Interviewer: How does a binder grip a site where a few hydrophobic side chains lie among glutamates, lysines and the exposed backbone of a loop? The target is a heavy metal-associated domain protein from Anaerococcus, and the binder is a nanobody.

Target sequence: MKKKFKIEGLLCANCGNKIEEEIKNLAGVNDANVSFLTEKVKLDLADDANVDEILDMCNKIADKIEPGSKIISK

Starting nanobody: QLQLVESGGGLVQAGGSLRLSCTASGSEKSMGWFRQGPGKEREFVAYILFSIDLTYYADSVKGRFTISRDNAKNTLYLQMNSLKSEDTAVYYCAAKDEKYPSLDVWGKGTRVTVSS

Designer: It has to cover the greasy surface while accommodating the polar groups around it. Every structure and binding effect here is computed rather than measured. Numbering runs sequentially along each chain, not by an antibody scheme.

Interviewer: Does the Y56I mutant outperform the starting design at binding?

Designer: Yes, by a large predicted margin, and it becomes the current lead. Binder Tyr56 rests against target Asp56, Met57 and Lys60 and hydrogen-bonds to the aspartate. Isoleucine keeps only Met57 and Lys60. I infer that a compact aliphatic group suits the methionine and the lysine's hydrocarbon stem well enough to outweigh the lost bond.

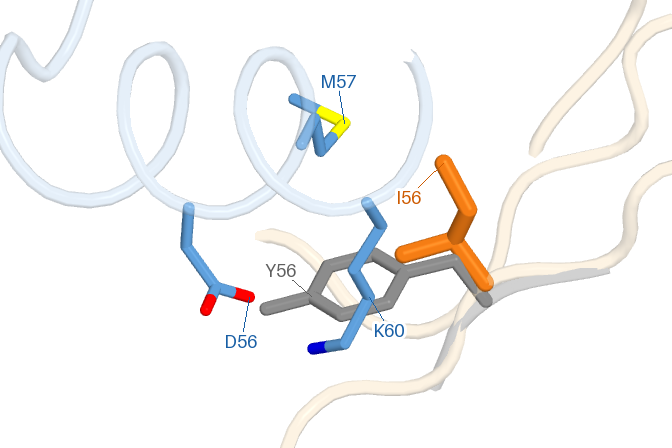
Y56I beside target Asp56, Met57 and Lys60, with the old side chain gray, the new one orange and target residues blue. These views use one predicted model apiece and draw its polar contacts as dashes; the discussion ignores those that don't recur across predictions.

Interviewer: Does I56V raise binding?

Designer: It doesn't; it lowers predicted binding, so Ile56 stays. Valine, one carbon smaller, still meets target Lys60 but loses Met57. The position seems to need enough reach to cover the methionine.

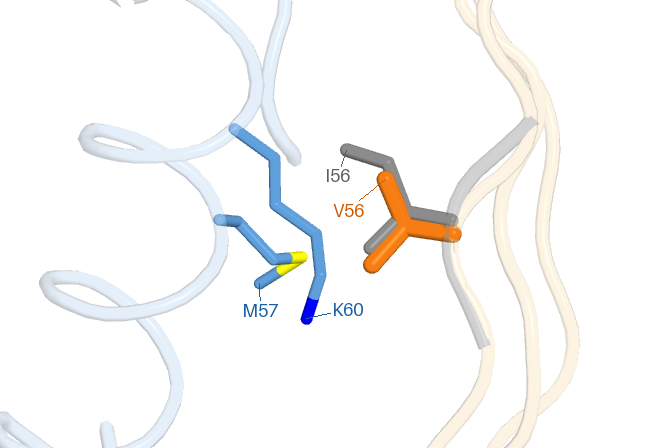
I56V with target Met57 and Lys60.

Interviewer: Is I52N/D53W/D104N favourable or unfavourable?

Designer: Neither; it looks neutral in the prediction and is not kept. Binder Asn52 trades packing against target Glu22 and Ile65 for a hydrogen bond to Glu22, and Trp53 finds no steady partner. Asn104, like the aspartate, contacts target Ala27 and bonds to the Gly28 backbone, which apparently requires no charge.

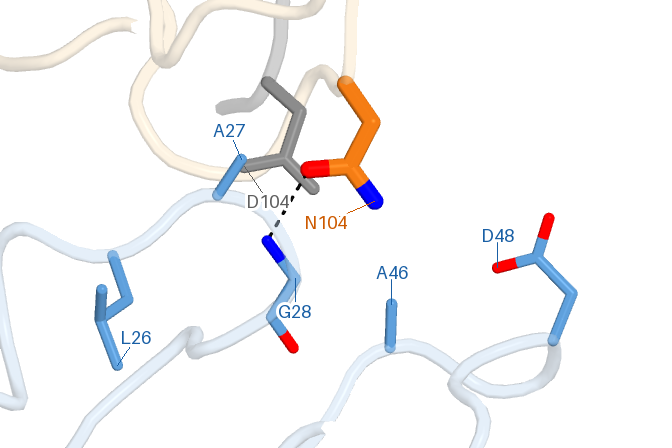
D104N near target Leu26, Ala27 and Gly28.

Interviewer: Does I52Y/T55I make the binder stick better?

Designer: Yes, it improves predicted binding and becomes the current lead. Where binder Ile52 meets target Glu22 and Ile65, tyrosine lies along Lys18, Glu21 and Glu22, bonding to Glu21 and, through its backbone, to Glu22. Position 55 goes from no steady contact to grazing target Lys64. Tyrosine's mix of ring and hydroxyl plausibly suits this charged helix, but the two substitutions share the result.

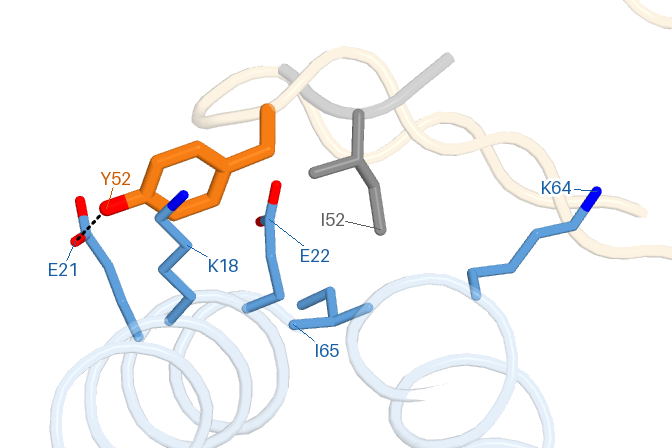
I52Y with target Lys18, Glu21, Glu22, Lys64 and Ile65.

Interviewer: True or false: K29T weakens the binder.

Designer: False; its computed binding barely shifts, and binder Lys29 stays. Packing against target Asn25 gives way to a hydrogen bond with the same residue, apparently an even trade.

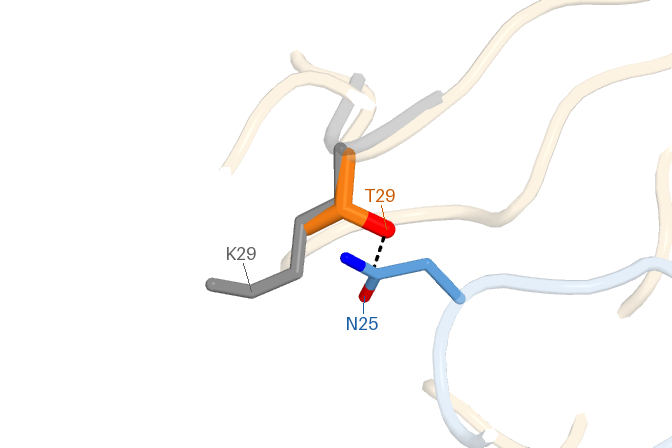
K29T beside target Asn25.

Interviewer: Does Y52I/S102L outperform the current lead?

Designer: No, it is predicted to underperform. Binder Ile52 still touches target Glu22 but gives up Lys18, Glu21 and the tyrosine's hydrogen bonds. Leu102, like the serine, only brushes target Asn30. The losses around position 52 are the likelier cause, though this mutant doesn't separate the two.

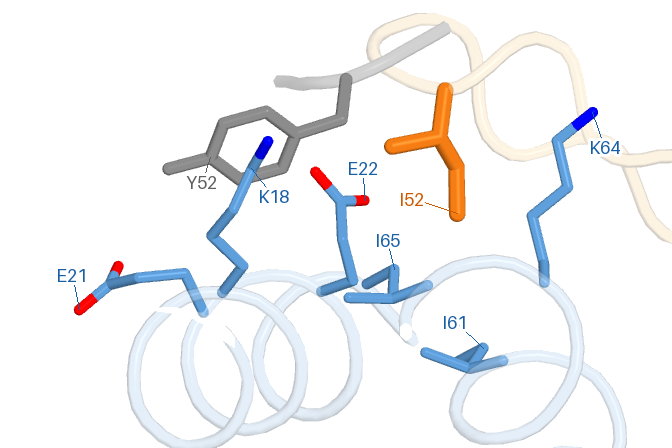
Y52I with target residues including Lys18, Glu21 and Glu22.

Interviewer: Say whether S51R/Y52D raises binding.

Designer: It doesn't; modelled binding is flat, and the lead stands. Binder Arg51 replaces serine's hydrogen bonds with a salt bridge to target Glu21, while Asp52 loses the ring's contacts and puts negative charge near target Glu22. Binder Arg42 also gains a salt bridge to target Glu53, so gains and losses may cancel.

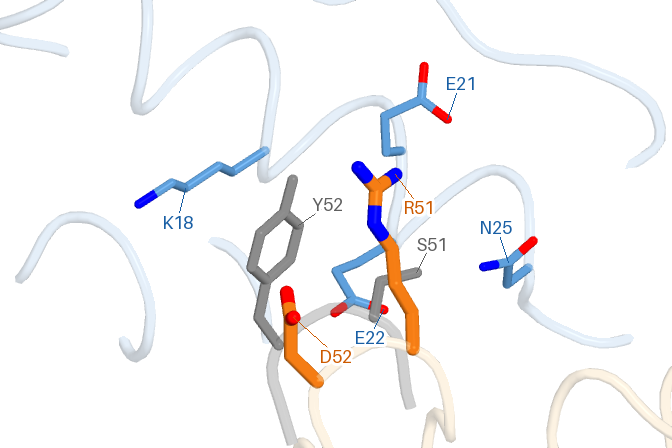
S51R/Y52D with target Lys18, Glu21, Glu22 and Asn25.

Interviewer: Is K96R favourable or unfavourable?

Designer: Neither; it is predicted to be neutral, so the lead is unchanged. Binder Lys96 lies against target Asn25 and hydrogen-bonds to the backbone of Leu26 and Val29. Arginine keeps these and adds the Lys24 backbone. Either cation seems to suit those carbonyls, and the extra bond brings no evident benefit here.

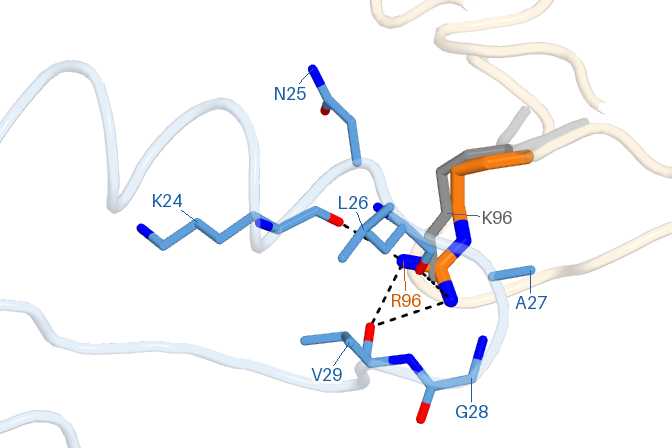
K96R beside the target stretch from Lys24 to Val29.

Interviewer: Does Y52I/I56Y help the binder stick?

Designer: No, it makes predicted binding far worse. Binder Ile52 leaves target Lys18 and Glu21 for Ile61 and Lys64, and Tyr56 adds target Asp56 to its packing. Both restore starting residues. Given the large effect of Y56I alone, I suspect that reversing it explains much of the drop.

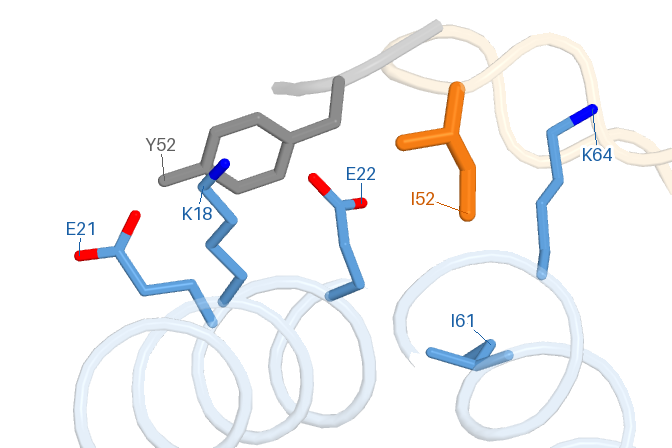
Y52I with target Lys18, Glu21, Glu22, Ile61 and Lys64.

Interviewer: True or false: K29R/Y52I/I56Y makes a weaker binder.

Designer: True, far weaker in the prediction. Binder Arg29 meets target Asn25 just as lysine does, and Ile52 again abandons target Lys18 and Glu21. Tyr56 now regains its hydrogen bond to target Asp56, but neither that nor the arginine rescues the two reversions.

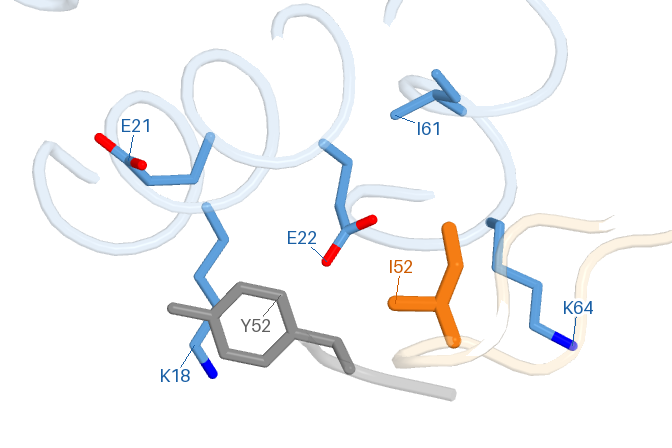
Y52I in the triple mutant, near target Lys18, Glu21, Glu22, Ile61 and Lys64.

Interviewer: Does L54W/I55P outperform the current lead?

Designer: No, its computed binding falls far short. Binder Leu54 touches target Glu22, Lys64 and Ile65, and tryptophan loses Glu22. Pro55 gains a backbone hydrogen bond to target Lys64, but binder Leu49 comes away from target Asn25 and Leu26. The bulky ring, the rigid proline or both may distort the binder's loop.

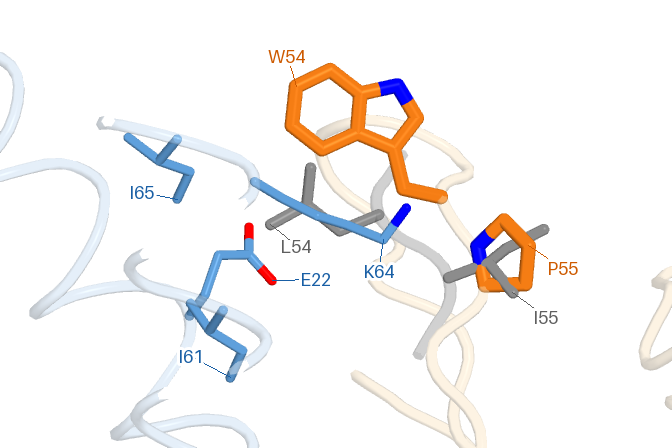
L54W/I55P with target Glu22, Ile61, Lys64 and Ile65.

Interviewer: Does K96E raise binding?

Designer: It doesn't; it sharply lowers predicted binding. The mutant cannot be placed reliably on the target, so its contacts are unknown. Binder Lys96 donates hydrogen bonds to the target backbone at Leu26 and Val29. Glutamate cannot, and would presumably repel those carbonyl oxygens.

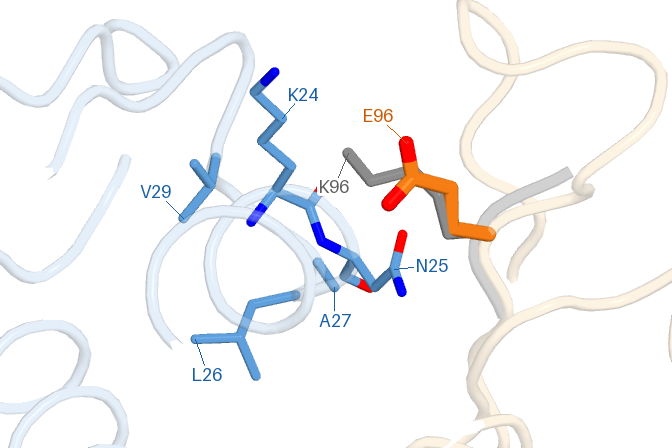
K96E laid onto the earlier design's pose, near target Lys24, Asn25, Leu26, Ala27 and Val29.

Interviewer: Is K29Q favourable or unfavourable?

Designer: Neither; it looks neutral as modelled, and is not adopted. Glutamine only skims target Asn25, where lysine packs. Together with the threonine result, that suggests binder position 29 contributes little.

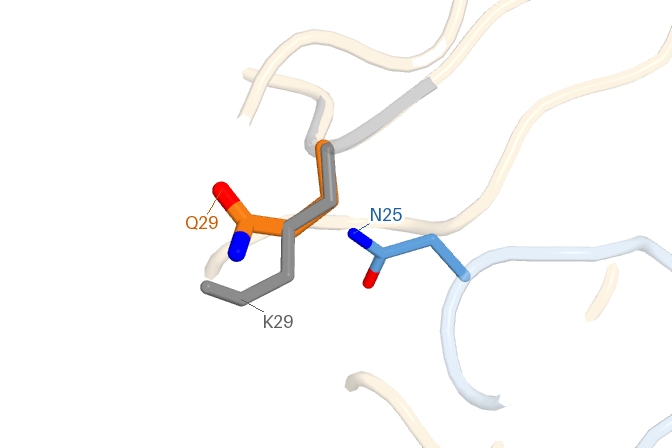
K29Q beside target Asn25.

Interviewer: Does S51H/D53I/D104Y make the binder stick better?

Designer: No, expected binding stays roughly where it was, and the lead holds. Binder His51 touches target Glu21 but loses serine's hydrogen bonds, and position 53 remains marginal. Tyr104 gives up the bond to the target's Gly28 backbone, bonds to Asp48 and covers Ala27, Gly28 and Ala46. That broader contact may offset the loss at 51.

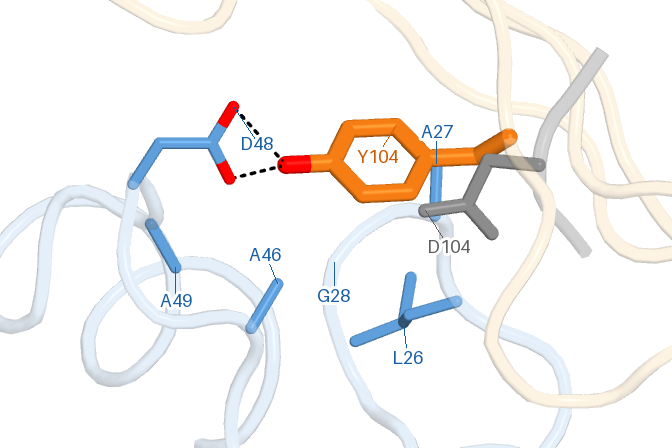
D104Y near target Ala27, Gly28, Ala46 and Asp48.

Interviewer: True or false: L49T/L54E/I56E weakens the binder.

Designer: True, it is predicted to be far weaker, and no trustworthy bound arrangement emerges. In the lead, these three side chains cover target Leu26, Met57, Ile61 and Ile65. The substitutions probably strip that hydrophobic cover and bring negative charge near the target's acids, though I can't apportion the blame.

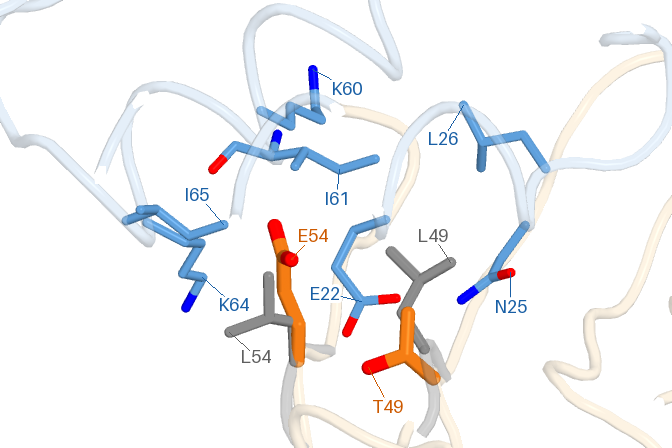
L54E and L49T laid onto the earlier design's pose, near target Glu22, Leu26, Ile61 and Ile65.

Interviewer: Does L49F/S51G/I55V outperform the current lead?

Designer: No, they are predicted to perform alike, so the lead stays. Binder Phe49 keeps leucine's partners, target Glu22, Asn25, Leu26 and Ile61. Gly51 sheds serine's hydrogen bonds, and Val55 grazes target Lys64 as isoleucine does. In this combination, position 49 appears to accept a larger hydrophobe.

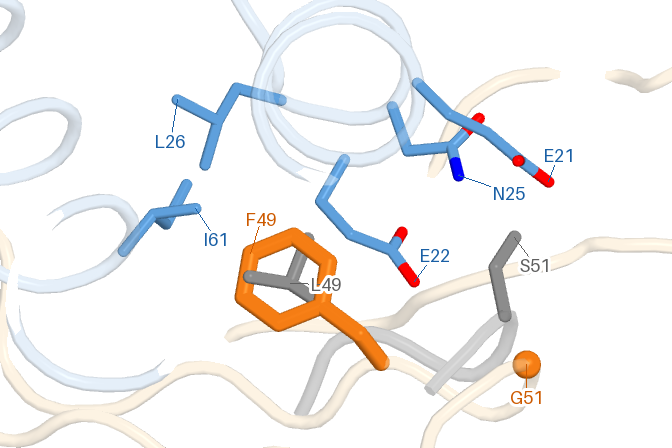
L49F and S51G with target Glu21, Glu22, Asn25, Leu26 and Ile61.

Interviewer: Say whether Y52Q/K96R/S102L raises binding.

Designer: It does in the prediction, and this becomes the current lead. Binder Gln52 lets go of target Glu21 but adds hydrogen bonds to Glu22 and the Lys18 backbone. Arg96 adds a bond to the target's Lys24 backbone and packing against Leu26 and Ala27. Leu102 settles against target Asn30, which serine hardly reaches. K96R alone looks neutral and S102L also appears in a losing pair, so the credit belongs to the combination.

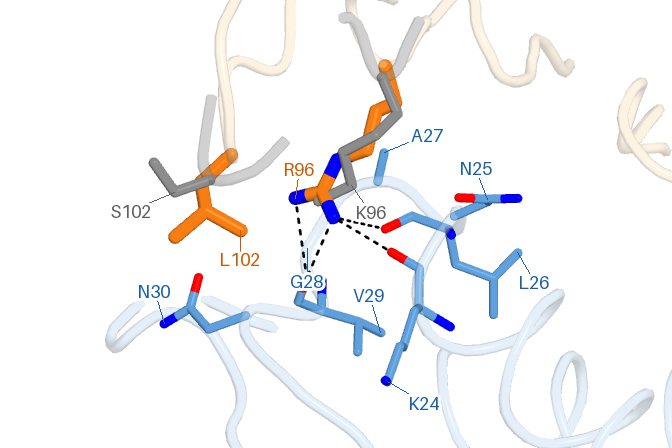
K96R and S102L along the target stretch from Lys24 to Asn30.

Interviewer: Which design is best overall?

Designer: That one, which carries I52Q/T55I/Y56I/K96R/S102L relative to the start. It is predicted to bind far better than the starting nanobody, with a confidently modelled interface.

Final nanobody: QLQLVESGGGLVQAGGSLRLSCTASGSEKSMGWFRQGPGKEREFVAYILFSQDLIIYADSVKGRFTISRDNAKNTLYLQMNSLKSEDTAVYYCAARDEKYPLLDVWGKGTRVTVSS

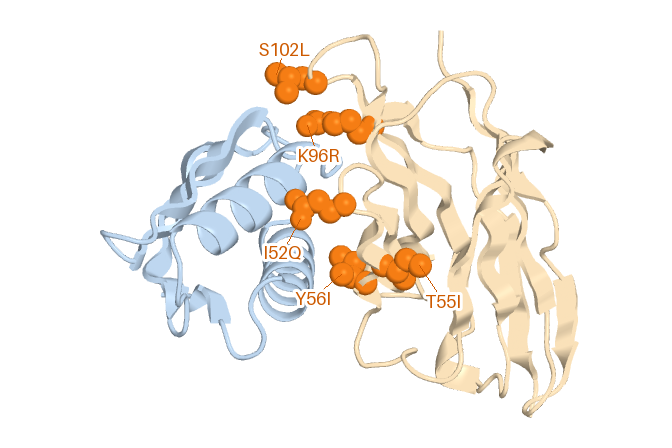
The final complex, with the target pale blue, the binder pale orange and side chains that differ from the start as orange spheres.

Interviewer: What does this target want from a binder?

Designer: The predictions favour hydrophobic side chains at binder positions 49, 54 and 56, covering target Leu26, Met57, Ile61 and Ile65. The clearest preference is isoleucine at 56, over both tyrosine and valine. Leucine serves at 54, and leucine or phenylalanine at 49. Binder Phe34, Phe44 and Tyr47 extend that cover, though no mutant tests them.

They also favour a positively charged donor at binder position 96, lysine or arginine, facing the target's loop backbone. At 52, glutamine or tyrosine can both pack and hydrogen-bond along the charged helix, although that evidence comes only from combined substitutions. Binder position 29 looks tolerant, as do 51, 53 and 104 in the combinations tried.

They argue against glutamate at 96, against making the hydrophobic trio polar or acidic, and against pairing tryptophan at 54 with proline at 55. An added hydrogen bond alone is no assurance of better predicted binding.